Engineer: The target is pyridoxamine 5'-phosphate oxidase from Gammaproteobacteria: MPKRMSISERESFLSEVQVGIVGIDEKKRSPRIVPLWYSFDPNIGITIIVKESSKKLKLLKLAMRFSICVQKATLPYKHVSVQGPIVDIRPCDDLIDLSKMVYRYMGDVAGTEYLNERSPEKSVVLVMKPEKWITADYT

The starting nanobody, numbered sequentially along the chain, is: EVKLVESGGGLVQPGGSLRLSCAASGSIFSFASMGWYRQTPGKQRDLVADILSQGRLIYGDSVKGRFTISRDNTKNTVYLQMNSLKPEDTAVYYCYGLDENLETYWGQGTQVTVSS

Modelled complex:
């Protein structure tokens, strides 16, 4: 039987650099499932960034909530699934919002190269307030 | 057939105000969001303001605090009150709508010019 994580354990796990699998409700169809970069701050929530022109954003505006699952892909396995309402939607600032996300996943050198080489493209920041948690630790 | 019709654009002095309106006609379905984008020559459309059916508001950074979006829930009509206008607000303003079937709708645009 896996153990459930404490509040500090699940927050620590979400703070690790791992890809989130985001579930977005799609009316009359199975949820859209998409891998995304995310960030987590216990005082803010879970932040994702999507392109302004994307179908993901249209679905998120319609649903106004999403789920995210983060897992450890090597033994011993762990996962955290969390869902909740979207509490903030705003234009992405490349220097503030996007750069923090890029540096989180790519580090300073590769992240700087990525930011310098990318085509400018408008994005949107969405913040979800965690409401319901499902956790497992197979340690 | 759904049409979005903008009105209220024009010429105004810096520091002035304008009120844009956009009415949806043709269909009885509602929009999940309605809003405004603007475009200057040679640039892509920028978000100005968006209002979701749940009442949440989204503003572009350059207009926050100066512009106010509102929606008449009974008429599928959205309004943009633009105060403290600056020359950099000069653009074509497009009404935008997203319906519950993920279809997007655009108006033909209305010119706003802020000039001495």
């Amino acid at each position: 039987m896996p153990k459930r994580m404490s509040i500090s354990e699940r927050e620590s796990f979400l703070s690790e650099v791992q890809v989130g699998i985001v579930g977005i409700d799609e009316k009359k169809r199975s949820p859209r499932i998409v891998p995304l970069w995310y960030s987590f701050d216990p005082n803010i929530g879970i932040t994702i960034i999507v392109k302004e022109s994307s179908k993901k954003l249209k679905l998120l505006k319609l649903a106004m909530r999403f789920s995210i699952c983060v897992q450890k892909a090597t033994l011993p396995y762990k996962h955290v699934s969390v869902q909740g309402p979207i509490v903030d939607i705003r234009p992405c600032d490349d220097l503030i919002d996007l750069s923090k996300m890029v540096y989180r996943y790519m580090g300073d050198v590769a992240g700087t190269e990525y930011l310098n080489e990318r085509s400018p493209e408008k994005s949107v920041v969405l913040v979800m307030k965690p409401e319901k948690w499902i956790t497992a630790d197979y340690t | 057939e759904v049409k979005l019709v903008e009105s209220g654009g024009g010429l105004v002095q810096p520091g002035g105000s304008l009120r844009l309106s956009c009415a949806a006609s043709g269909s009885i379905f509602s929009f999940a969001s309605m809003g405004w984008y603007r475009q200057t020559p040679g640039k892509q459309r920028d978000l100005v303001a968006d209002i979701l059916s749940q009442g949440r508001l989204i503003y572009g950074d350059s207009v926050k605090g100066r512009f106010t979006i509102s929606r008449d829930n009974t008429k599928n009509t959205v309004y943009l009150q633009m105060n403290s206008l600056k020359p950099e607000d000069t653009a074509v303003y497009y009404c935008y709508g997203l319906d519950e079937n993920l279809e997007t709708y655009w108006g033909q645009g209305t010119q706003v010019t802020v000039s001495s």

Analyst: All structures and effects discussed here come from computation, not from experiment.

Engineer: The starting design is our template. What happens with Leu52Met and Ile58Ala, both in CDR2?

Analyst: The candidate ranks far lower. In the template, Leu52 rests against the target's Lys61 and Met64, and Ile58 against its Ile89. With a flexible methionine and a small alanine in their places, no reliable binding arrangement emerges. Either mutation could be responsible.

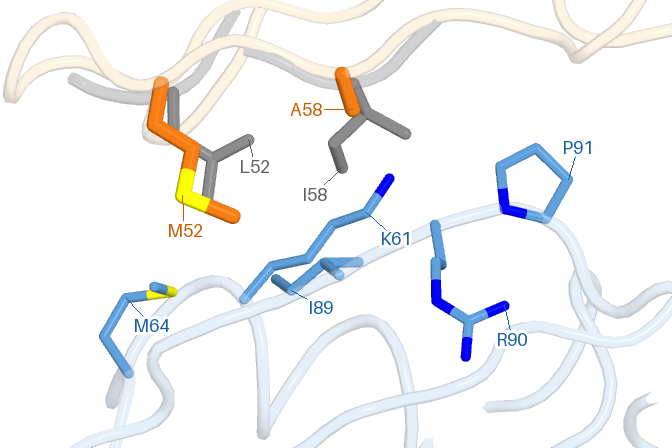
Leu52Met and Ile58Ala are overlaid on the template's pose near target Lys61, Met64 and Ile89, with old side chains gray, new ones orange and target residues blue. Throughout, dashed lines are the polar contacts of just the one model drawn; the text goes by what most predictions agree on, which may be fewer bonds.

Engineer: How about Tyr59Gly in CDR2 with Leu98Pro in CDR3?

Analyst: The modelled interface deteriorates sharply. Tyr59 only grazes the target's Pro91, while Leu98 lies against Lys58 and Lys61 on a target helix. The candidate has no dependable pose. Glycine loosens a backbone and proline constrains it, so either might disturb the binder's shape as well as its contacts.

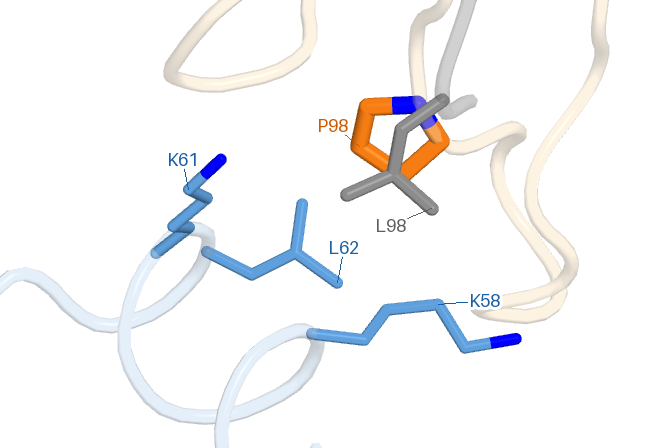
Leu98Pro is shown with target Lys58, Lys61 and Leu62.

Engineer: And Leu52Met alone?

Analyst: It ranks far lower, so this mutation suffices to unsettle the predicted complex. Methionine is hydrophobic too, but longer and unbranched. I infer that the spot against the target's Lys61 and Met64 depends on leucine's shape.

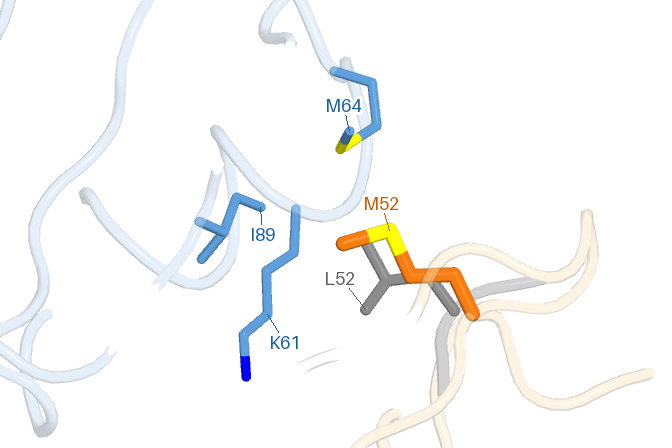
Leu52Met is overlaid on the template's pose beside target Lys61, Met64 and Ile89.

Engineer: What does Ile58Glu with Tyr59Arg do?

Analyst: That pair is expected to hurt badly. Charged side chains replace the isoleucine on the target's Ile89 and the tyrosine near its Pro91, and the binder's placement becomes uncertain. Burying a charge against this nonpolar stretch of strand could be costly, though neither mutation is isolated.

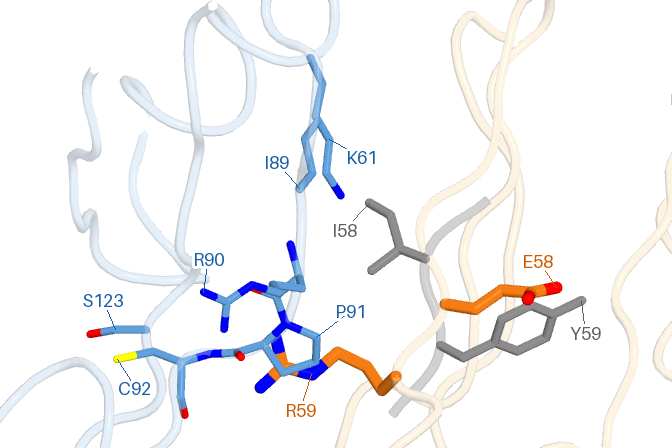
Ile58Glu and Tyr59Arg are overlaid on the template's pose near target Ile89, Arg90 and Pro91.

Engineer: What about Glu100Asp in CDR3?

Analyst: This candidate ranks lower. Glu100 forms a salt bridge with the target's Lys27, whereas the aspartate version yields no trustworthy pose. The charge is the same and the side chain one carbon shorter, so reach may matter here.

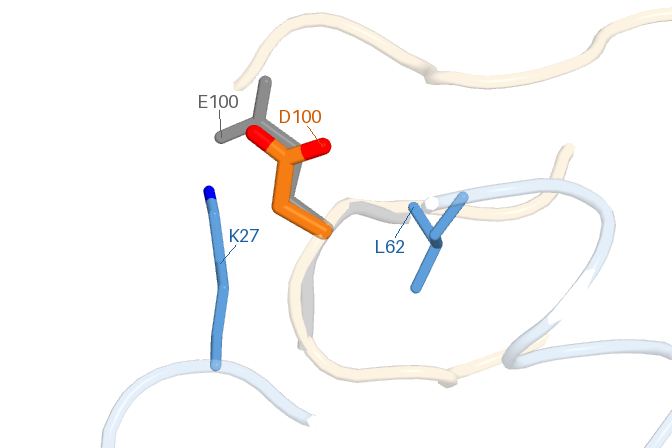
Glu100Asp is shown with target Lys27 and Leu62.

Engineer: Suppose we combine Ala32Phe in CDR1 with Leu102Ala in CDR3.

Analyst: The modelled interface deteriorates severely. Ala32 just brushes the target's Leu62, and Leu102 nestles against its helical Lys55, Lys58 and Leu59. No convincing complex is predicted after the swap. Phenylalanine may crowd one site, or alanine may leave a gap at the other.

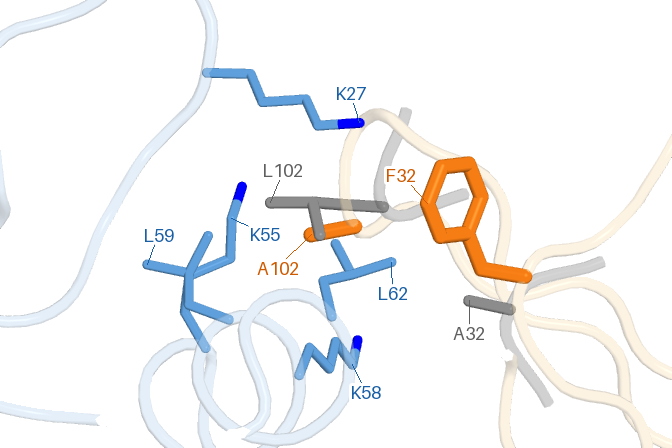
Ala32Phe and Leu102Ala are shown with target Lys55, Lys58, Leu59 and Leu62.

Engineer: How do Gln54Tyr in CDR2 and Leu102Tyr fare together?

Analyst: They rank far below the template. Gln54 leans on the target's Met64, and Leu102 on its helix. With rings at both positions, the binder finds no clear placement. Leucine may be the size that suits position 102, but both its replacements come with a second mutation.

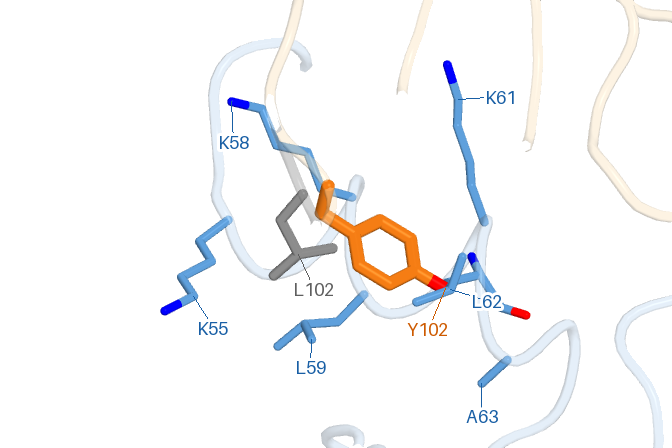
Leu102Tyr is overlaid on the template's pose near target Lys55, Lys58, Leu59 and Leu62.

Engineer: And Asp50Phe in CDR2 with Leu98Tyr?

Analyst: These are expected to hurt a great deal. Asp50 makes a salt bridge with the target's Lys61, while Leu98 lies against that lysine and Lys58. Phenylalanine cannot supply the charge, and tyrosine adds bulk nearby. The resulting pose is too uncertain to show which matters more.

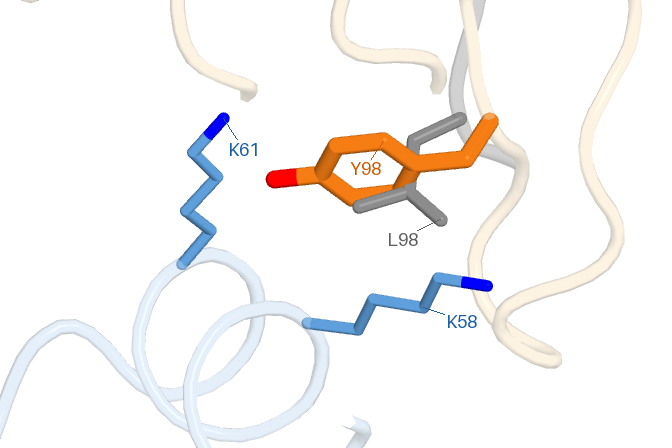
Leu98Tyr is overlaid on the template's pose beside target Lys58 and Lys61.

Engineer: What is the effect of Ser33Ala in CDR1?

Analyst: The ranking is essentially unchanged. Ser33 skims the target's Lys61, and alanine makes no consistent contact. The binder's framework Arg45 also loses a backbone hydrogen bond to the target's Lys122. The serine hydroxyl seems dispensable, but with no gain, the template keeps it.

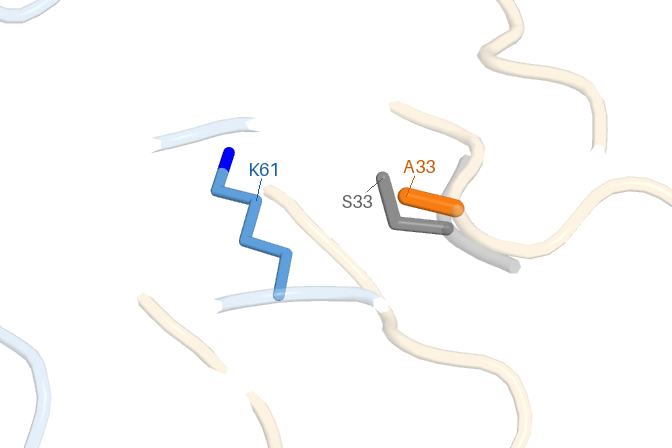
Ser33Ala is shown beside target Lys61.

Engineer: What about Thr104Trp in CDR3?

Analyst: It ranks much lower. Thr104 sits at the edge of contact with the target's Lys58, and tryptophan leaves the complex without a reliable pose. Even a lightly engaged position may lack room for such a large ring.

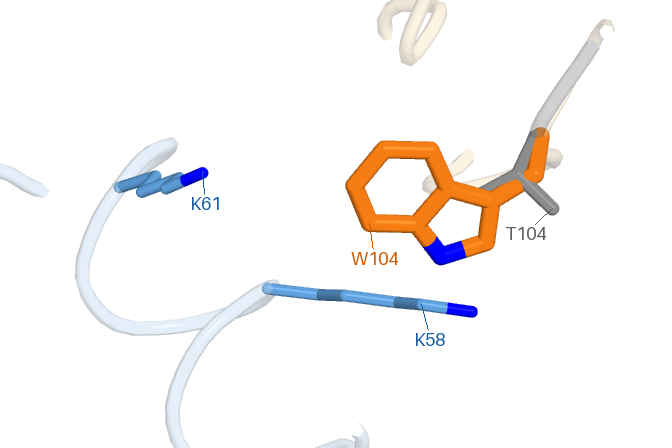
Thr104Trp is overlaid on the template's pose near target Lys58 and Lys61.

Engineer: How does Ser33Asp with Tyr59His compare?

Analyst: The modelled interface deteriorates greatly. The original residues make only glancing contacts, with the target's Lys61 and Pro91 respectively, yet the candidate has no credible pose. An acid near a lysine might seem attractive, and the contacts do not explain this result.

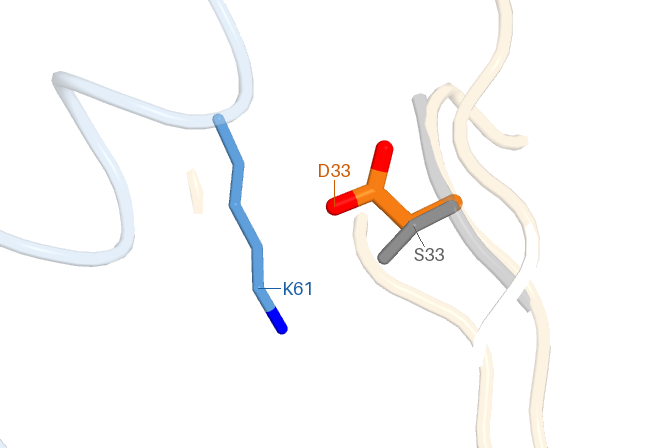
Ser33Asp is overlaid on the template's pose beside target Lys61.

Engineer: And Ser33Ala with Leu52Phe?

Analyst: This ranks far lower, with no settled placement. Ser33Ala is about neutral alone, so suspicion falls on the phenylalanine. Like methionine, it apparently cannot reproduce leucine's fit against the target's Lys61 and Met64.

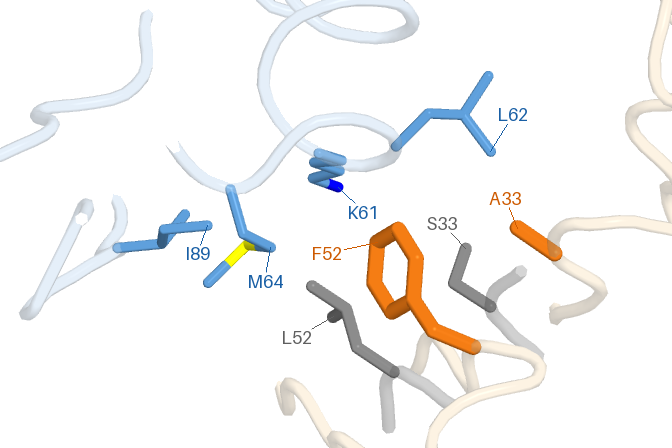
Ser33Ala and Leu52Phe are shown with target Lys61, Leu62, Met64 and Ile89.

Engineer: What does Arg56Ile in CDR2 do?

Analyst: It ranks higher. Arg56 rests on the target's Val87; isoleucine keeps that contact and adds the target's Met64. A branched hydrocarbon probably suits this nonpolar patch, between a loop and a strand, better than a long charged side chain. This candidate becomes the template.

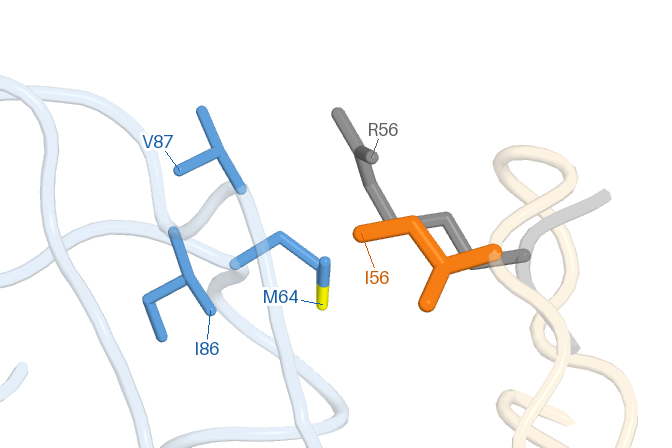
Arg56Ile is shown with target Met64, Ile86 and Val87.

Engineer: On that template, what about Ile58Tyr with Thr104Asp?

Analyst: The modelled interface improves. Ile58 contacts the target's Ile89, while tyrosine spreads across its Lys61, Ile89, Arg90, Pro91 and Val124. Thr104, which in this template hydrogen-bonds to the target's Lys58, gives way to an aspartate that forms a salt bridge with it. The binder's framework Tyr37 loses a hydrogen bond to the target's Glu52.

Broader packing and charge pairing are both plausible contributors, and I cannot divide the credit. Both mutations enter the template.

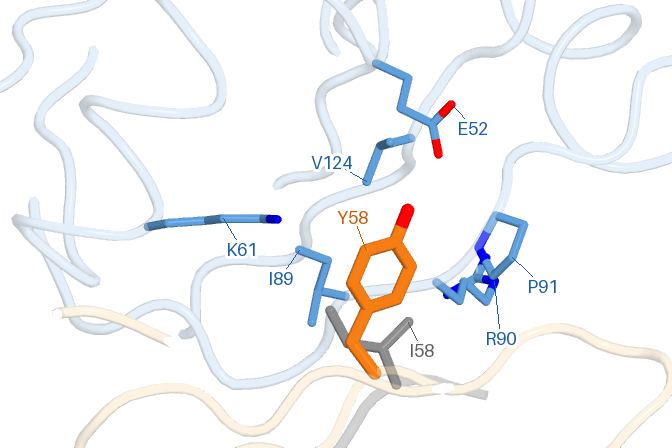
Ile58Tyr is shown with target Lys61, Ile89, Arg90, Pro91 and Val124.

Engineer: How about Ser53Arg with Ile56Leu, both in CDR2?

Analyst: They are expected to help. Leucine retains the target's Met64 and Val87 and extends to its Ile86, Asp88 and Ile89. Ser53 grazes the target's Lys61 and Met64, whereas arginine has no lasting contact. The binder's Tyr58 gains a hydrogen bond to Lys61 and lets go of Val124.

The contacts suggest that leucine, branching farther from the backbone, fits this patch better, but it is not tested alone. The template takes both mutations.

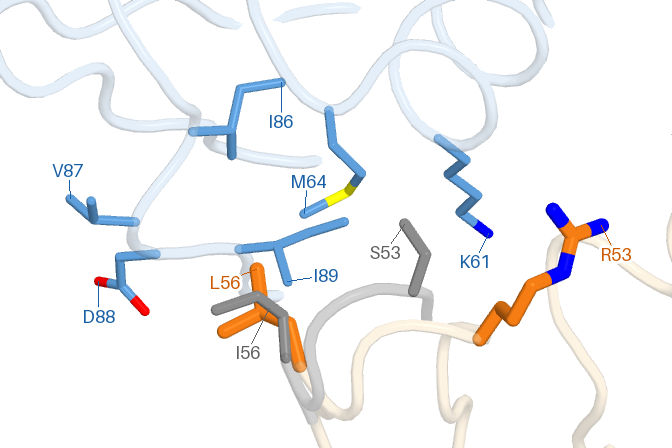
Ser53Arg and Ile56Leu are shown with target Lys61, Met64, Ile86, Val87, Asp88 and Ile89.

Engineer: What happens with Ser33Met and Glu100Thr?

Analyst: The candidate ranks far lower. Methionine presses on the target's Lys61, which serine only skims. Glu100 lies against the target's Leu62 in this template, while the shorter threonine merely brushes its Lys27.

The interface shifts elsewhere too. The binder's Ala32 loses Leu62, and its Arg45 and Tyr58 lose their hydrogen bonds to Lys122 and Lys61. Its Leu47, Tyr58 and Asp61 gain contacts with the target's Glu52, Val124 and Pro91, respectively. Those gains apparently do not compensate. Crowding at Lys61 or lost reach at position 100 could be the cause.

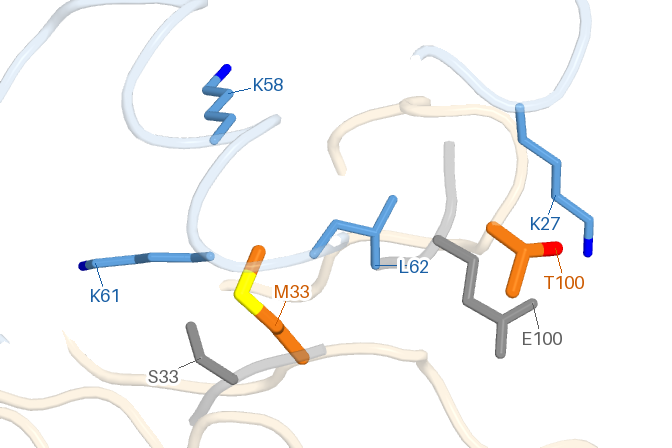
Ser33Met and Glu100Thr are shown with target Lys27, Lys61 and Leu62.

Engineer: And Gln54Asn with Leu56Lys?

Analyst: The modelled interface deteriorates substantially. Glutamine and asparagine both make only faint contact with the target's Met64. Lysine keeps Met64 and hydrogen-bonds to the backbone of Val87, but gives up leucine's packing from Ile86 through Ile89. The binder's Tyr58 loses its hydrogen bond to the target's Lys61, and Leu98 loses its contact there. The binder's Asp61 also moves away from the like-charged target Asp93, a relief that seems insufficient.

Lysine is the likelier cause, consistent with isoleucine outranking arginine here, although asparagine is not ruled out.

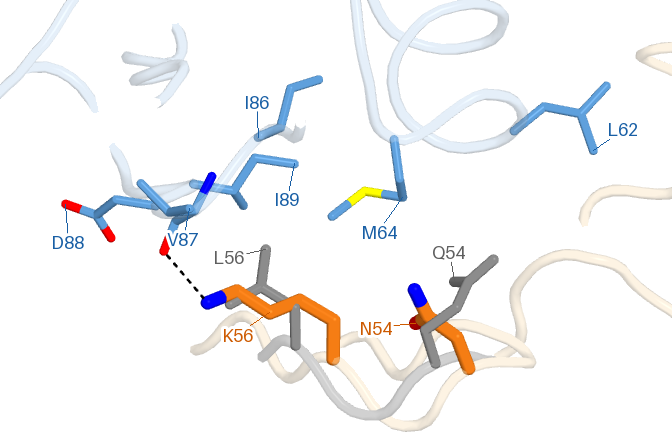
Gln54Asn and Leu56Lys are shown with target Met64, Ile86, Val87, Asp88 and Ile89.

Engineer: Which design comes out best overall?

Analyst: The template carrying Ser53Arg, Arg56Leu, Ile58Tyr and Thr104Asp. It ranks far above the start, and its interface is predicted with confidence: EVKLVESGGGLVQPGGSLRLSCAASGSIFSFASMGWYRQTPGKQRDLVADILRQGLLYYGDSVKGRFTISRDNTKNTVYLQMNSLKPEDTAVYYCYGLDENLEDYWGQGTQVTVSS

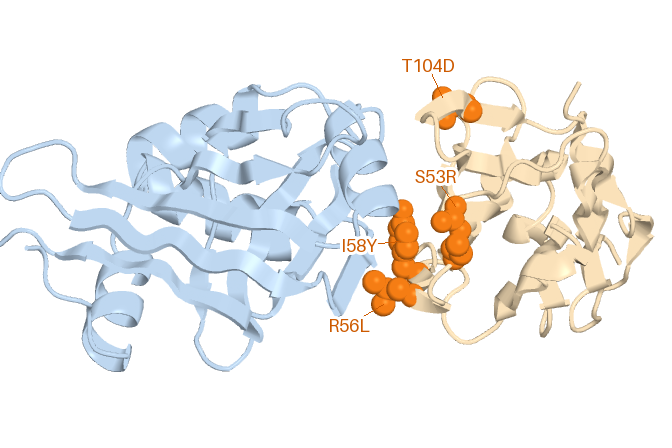
The final complex has the target in pale blue, the binder in pale orange and the side chains that differ from the start as orange spheres.

Engineer: What does this target want from a binder?

Analyst: The predictions favor close nonpolar packing, with acids placed to meet the target's lysines. In CDR2, that means Leu52 against the target's Lys61 and Met64, Leu56 on Met64 and the stretch from Ile86 to Ile89, and Tyr58 covering Ile89 to Pro91 while hydrogen-bonding to Lys61. Along the target's helix, the binder's Leu98 and Leu102 lie against the lysines' hydrocarbon stems, with Leu102, Ala32 and Glu100 meeting Leu62. The binder's Asp50, Asp104 and framework Asp46 pair with the target's Lys61, Lys58 and Lys122, respectively, and its Arg45 adds a backbone hydrogen bond to Lys122.

The clearest things to avoid are methionine at binder position 52, tryptophan at 104 and shortening Glu100 to aspartate. Phenylalanine at 52 and a positive charge at 56 also look unfavorable. Replacing Asp50, Tyr59, Leu98 or Leu102 warrants caution, though that evidence comes only from paired mutations.